Client: The target is an arsenate reductase family protein.

Target sequence: MYDFYEYPKCSTCRKAKATLDNLDIDYKAIDIKLNPPTAEQFEKWFEEVPVKKFFNTSGLVYREMGLKDKLADLNEHEAAELLASNGMLVKRPLMVKDNKIVLIGFKEEAYQALAQ

Starting nanobody, numbered sequentially along the chain: DVQLVESGGGLVQAGGSLRLSCAASGFTFTIILEYWGRQAPGKGREWVSGINGITGHIAYASSVKGRFTISRDNAKNTLYLQMNNLKPEDTALYYCVKWVLGLGGGGLSYSLFSYWGQGTQVTVSS

Co-folded model of the target and the binder:
Amino acid sequence: MYDFYEYPKCSTCRKAKATLDNLDIDYKAIDIKLNPPTAEQFEKWFEEVPVKKFFNTSGLVYREMGLKDKLADLNEHEAAELLASNGMLVKRPLMVKDNKIVLIGFKEEAYQALAQ
Amino acid sequence: DVQLVESGGGLVQAGGSLRLSCAASGFTFTIILEYWGRQAPGKGREWVSGINGITGHIAYASSVKGRFTISRDNAKNTLYLQMNNLKPEDTALYYCVKWVLGLGGGGLSYSLFSYWGQGTQVTVSS
């Protein structure tokens, strides 16, 4: 069973969720604003995925904090704590299984591959 | 203007203890992250321990876990690092860092700023 981190008001997340339902894939939906991943989870995922991939760089919070010019100055501990402090900074949707990052963002082909 | 001033460093024998302080002065903004880092001679910077100002989460580098304790006194606007069972490899310049959210130039937007102290020297003799 997958953990599916979403923001319910996000149209991309709604498309991803509909795709999972159509593929009959078991998942637990988690509202990323209310229950973002922990700093410890992000630090584990950073071992396999670049830090920047987890930031919602098109998001309003990212832009308002001026993070484009600051991201290179954050170490991994700082980045993990920042992402955990505000779920609207986090790129969504996320697909997680067994505390491992499976997919970041939505691509229909990647989601369909999960059913194979 | 925000200033961070570290104190409490010095020369100590292996196995000893020191308590570092990082006092903030000037106007303060919302503190997002605060931490201690260290830099040994000829080495890169090492993150040591931090407090998340939003979640309250405290974390330690594996090299100091169980020996160092980070804390904060909000009334004094001071961050502390209690260092016990010190080893020669703990010898370094210790500095504090704060990431804060404050108003950016040009109006209604705000931005993330970092402030860094100059550091306090810790030397552990064997």

Consultant: All structures and binding effects here are computed estimates, untested by experiment.

Client: What does L33→R in the binder's CDR1 do?

Consultant: It is predicted to weaken binding. L33 rests against target E78 and E81, and with arginine the binder cannot be placed reliably. Those acids might seem to invite a positive charge, but the space probably suits a compact hydrophobic side chain.

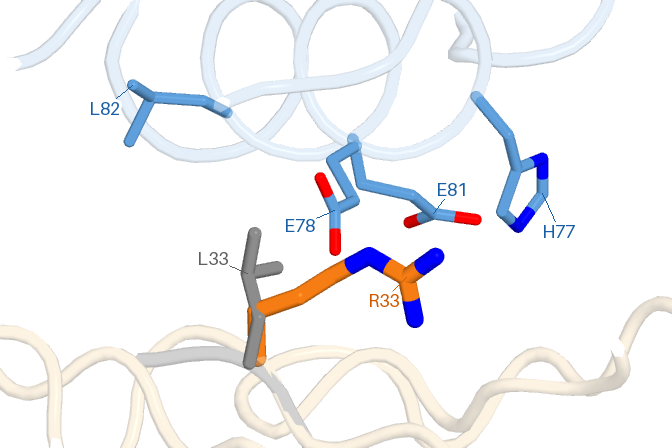
Binder L33→R near target H77, E78, E81 and L82, with the old side chain gray, the new one orange and target residues blue. Dashes in these pictures mark polar contacts in a single prediction; the discussion ignores those that don't recur across predictions.

Client: How about I31→D/S111→P?

Consultant: This is a poorer predicted binder, with an uncertain pose. I31 in CDR1 has no steady contact, while S111 in CDR3 hydrogen-bonds to the backbone of target M65. Proline lacks serine's hydroxyl and aspartate adds charge, but their effects cannot be separated here.

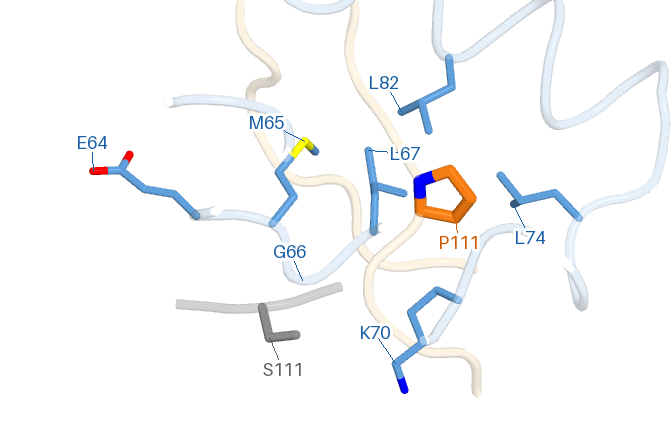
S111→P near target E64, M65, L67 and K70.

Client: And I32→V in CDR1?

Consultant: It is predicted to be tolerated, with binding about unchanged. I32 grazes target L82, and the smaller valine grazes L82 and S85. Binder H57 loses its hydrogen bond to target E40 at no evident cost. The starting design remains the running best.

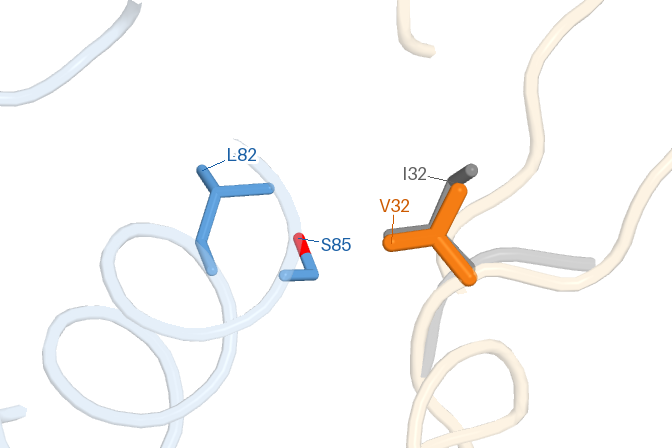
I32→V beside target L82 and S85.

Client: What about V97→P, at the base of CDR3?

Consultant: That mutation is predicted to be damaging. V97 only brushes target E78, yet the variant has no dependable pose. Proline may distort the backbone supporting the loop.

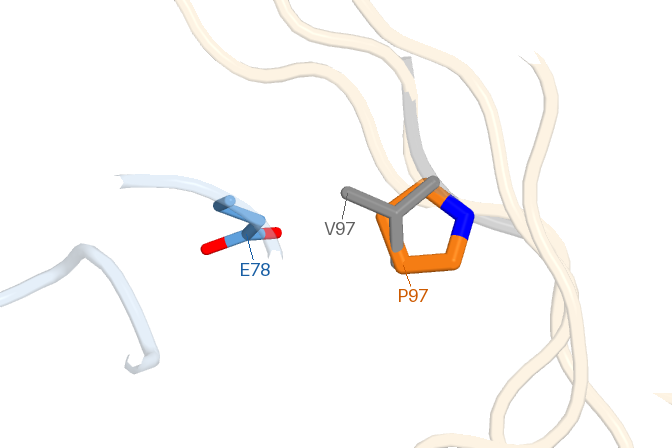
V97→P beside target E78.

Client: How does H57→N in CDR2 fare?

Consultant: Predicted binding weakens. H57 lies against target E40 and E81 and hydrogen-bonds to both, whereas asparagine leaves the complex unresolved. It can also form hydrogen bonds, but may lack the ring's reach and packing surface.

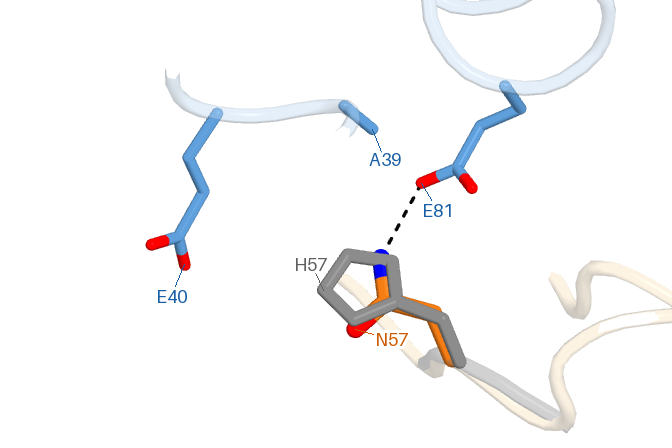
H57→N with target A39, E40 and E81.

Client: And L33→R/N52→Y?

Consultant: The pair makes a poorer predicted binder, with no clear placement. N52 in CDR2 nestles against target E81, hydrogen-bonding to its side chain and backbone. Tyrosine may be too bulky there, though L33→R is already unfavorable alone.

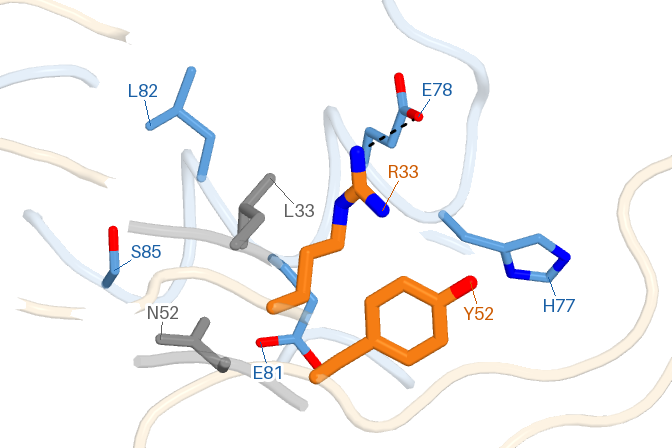
L33→R/N52→Y near target E78, E81, L82 and S85.

Client: What happens with L101→V/L112→V in CDR3?

Consultant: This step is predicted to be damaging. Both leucines press on target M65, and the backbone of L112 hydrogen-bonds to M65 and K70. The variant's pose is uncertain, perhaps because the shorter valines cover the methionine less well.

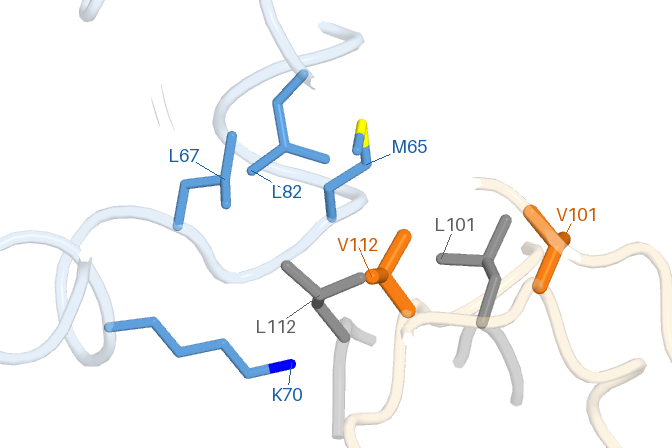
L101→V/L112→V with target M65, L67, K70 and L82.

Client: And N52→D?

Consultant: It is predicted to weaken binding, and no reliable pose emerges. Aspartate keeps asparagine's size but cannot donate its hydrogen bonds to target E81, and probably repels that glutamate.

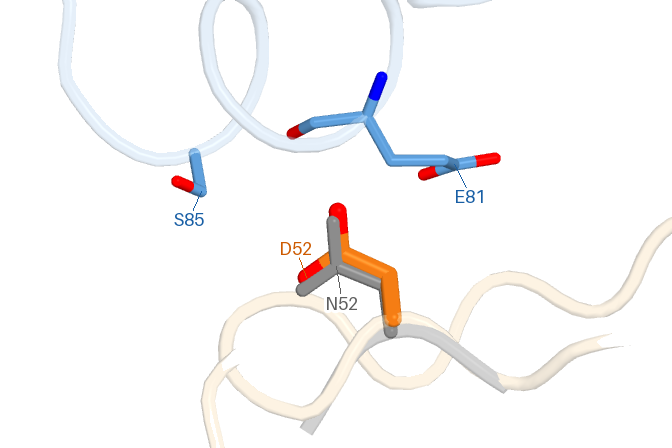
N52→D near target E81 and S85.

Client: What does Y110→G/F113→V in CDR3 do?

Consultant: It gives a better predicted binder, which becomes the running best. Position 110 skims target E64 and M65 before and after. F113 has no steady contact, while V113 lightly touches target K70. Binder N52 stops packing against target E81 but keeps its hydrogen bonds. These contacts explain little; shedding aromatic bulk may help the loop settle, though neither mutation can be credited alone.

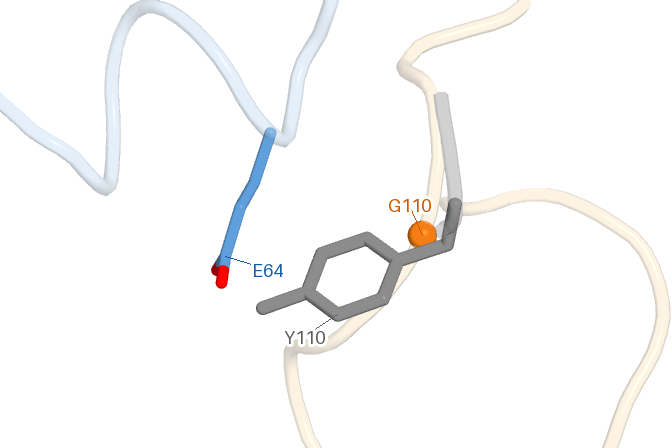
Y110→G beside target E64.

Client: How about G102→Y in the same loop?

Consultant: Binding is predicted to weaken. Neither residue steadily contacts the target, but the backbone hydrogen bond from binder L112 to target K70 disappears. Replacing the flexible glycine may alter the loop's shape.

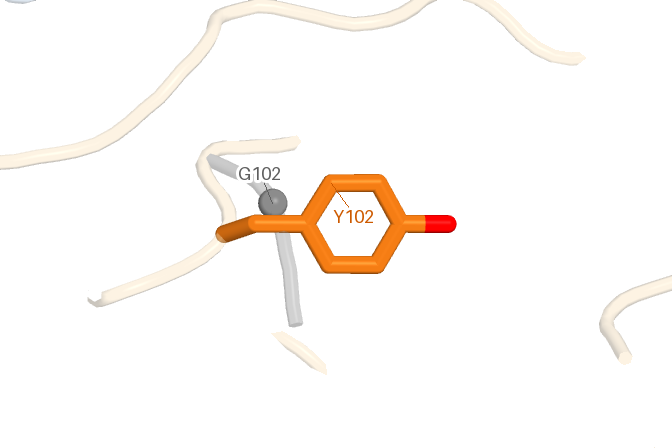
G102→Y, with no target residue close enough to draw.

Client: And Y35→N/L112→E?

Consultant: The result is a far poorer predicted binder that cannot be placed with confidence. Y35 in CDR1 leans on target E78 and hydrogen-bonds to it, which asparagine may be too short to do. Glutamate puts a charge where L112 covers the target's hydrophobic M65. Either could be responsible.

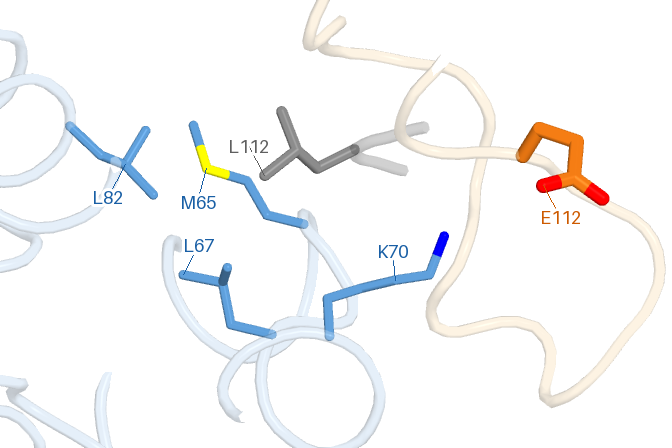
L112→E near target M65, L67, K70 and L82.

Client: What about G53→K in CDR2?

Consultant: It is predicted to be advantageous and joins the running best. Neither glycine nor lysine makes a steady contact, so contacts do not explain the gain. Longer-range attraction to this acidic target surface is one possibility.

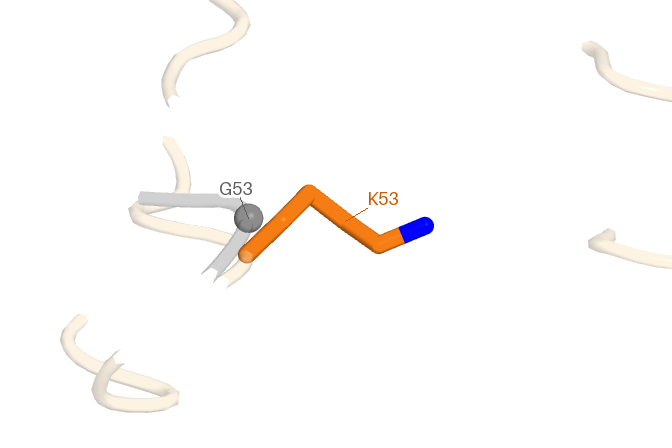
G53→K, with no target residue near enough to show.

Client: How does L33→K/L112→N fare?

Consultant: This step is predicted to be severely damaging, leaving no trustworthy pose. Polar residues replace the leucines that sit against target E78 and E81 and against M65. Lost nonpolar packing is a plausible cause, though each mutation's share is unknown.

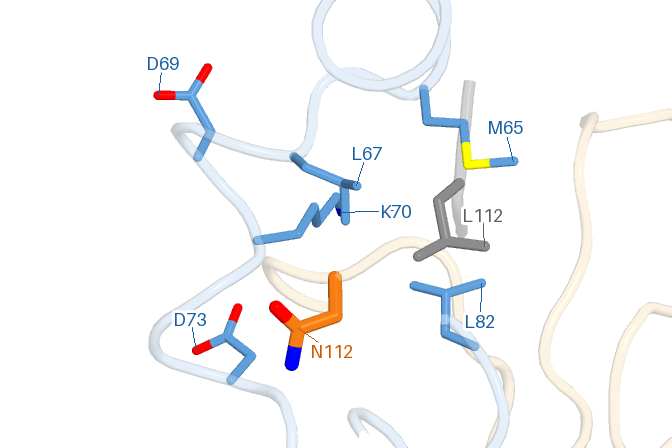
L112→N near target M65, L67, K70 and L82.

Client: And N52→R?

Consultant: It is predicted to weaken binding greatly. N52 hydrogen-bonds to target E81, and with arginine the binder's position becomes uncertain despite the complementary charge. Since aspartate also fares poorly, the site seems to need asparagine's small, neutral amide.

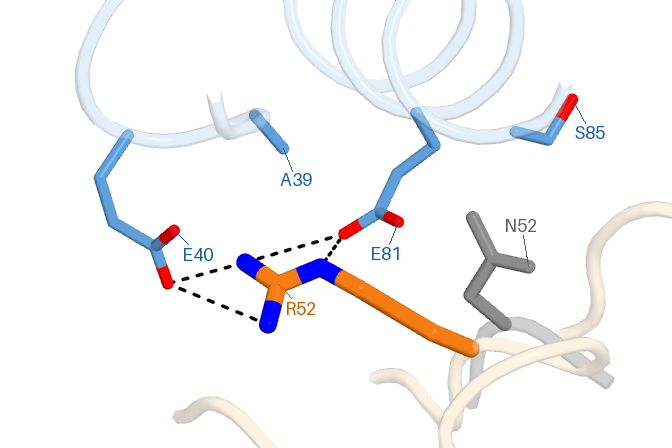
N52→R with target A39, E40, E81 and S85.

Client: What does L108→G in CDR3 do?

Consultant: It is predicted to strengthen binding and is carried forward. L108 has no steady contact, while glycine just reaches target E64. That touch is slight, so the benefit may come from letting the backbone bend closer to the target.

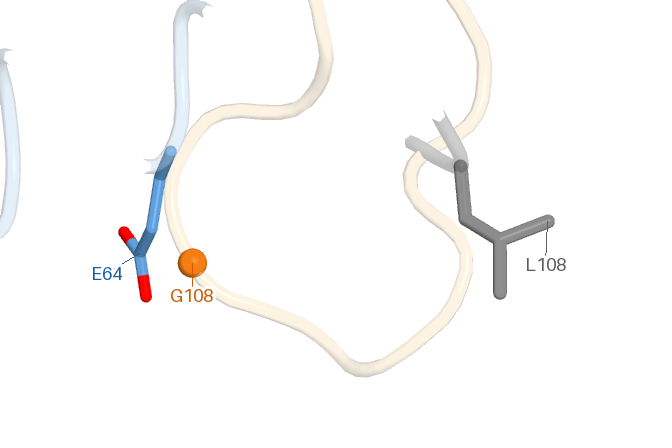
L108→G beside target E64.

Client: How about T55→G/W99→E?

Consultant: That is a much poorer predicted binder, without a settled pose. T55 in CDR2 rests on target S85. W99 in CDR3 covers target L74 and E78 and hydrogen-bonds to E78. Glutamate removes the ring and probably repels that acid, although losing threonine may contribute.

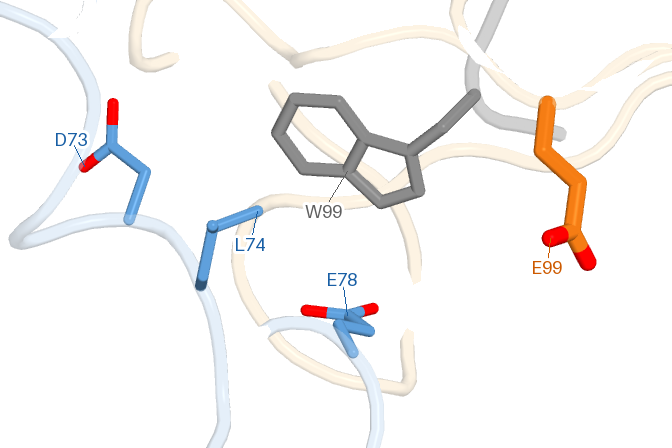
W99→E near target D73, L74 and E78.

Client: And L33→I/S111→P?

Consultant: Together they are predicted to be advantageous, giving a new running best. I33 keeps leucine's packing against target E78 and E81 and adds the hydrophobic L82. S111 by now only skims target E64 and M65, as does proline, so unlike in I31→D/S111→P there is no hydrogen bond to lose. Added packing or a stiffer loop could explain the gain.

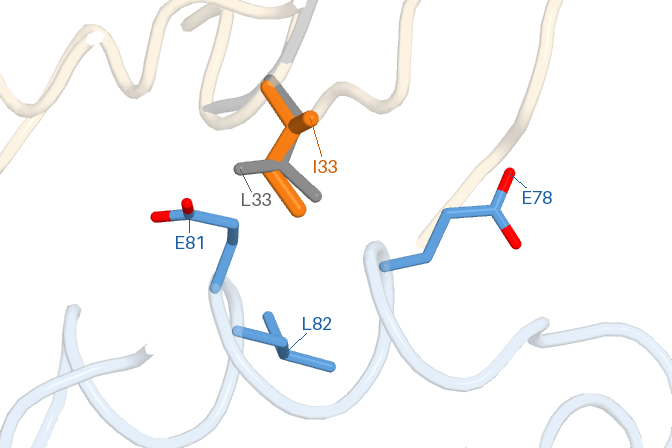
L33→I with target E78, E81 and L82.

Client: Which design is best overall?

Consultant: The one carrying L33→I/G53→K/L108→G/Y110→G/S111→P/F113→V. It is a far better predicted binder than the start, with a confidently modeled interface.

Final sequence: DVQLVESGGGLVQAGGSLRLSCAASGFTFTIIIEYWGRQAPGKGREWVSGINKITGHIAYASSVKGRFTISRDNAKNTLYLQMNNLKPEDTALYYCVKWVLGLGGGGGSGPLVSYWGQGTQVTVSS

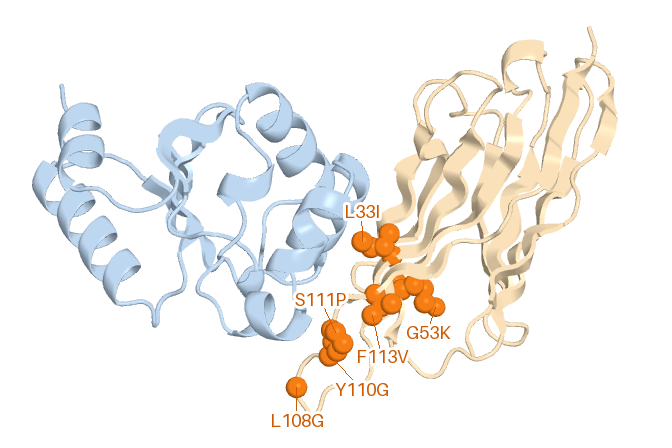
The final complex, with the target pale blue, the binder pale orange and side chains that differ from the start as orange spheres.

Client: What does this target want from a binder?

Consultant: Along the target helix bearing E78 and E81, the predictions favor well-fitted hydrogen-bond donors: aromatic Y35 and W99 for E78, and the N52 amide and H57 ring for E81. Compact hydrophobic residues at binder positions 32 and 33 meet target L82. Framework W47 rests on target H77, and binder I54 and T55 on target S85.

Around target M65, they favor leucines at binder positions 101 and 112, with backbone hydrogen bonds from L112 to target M65 and K70, and from binder S109 to target E64. Less bulk at binder positions 108, 110 and 113 appears helpful, the latter two judged only together, as does lysine at 53.

They argue against charges at binder positions 33 and 52, even ones that complement the target's acids, and against asparagine at 57, proline at 97 and tyrosine at 102. Shortening L101 and L112, making L112 polar or replacing Y35 or W99 also looks unfavorable, though that evidence comes only from paired mutations.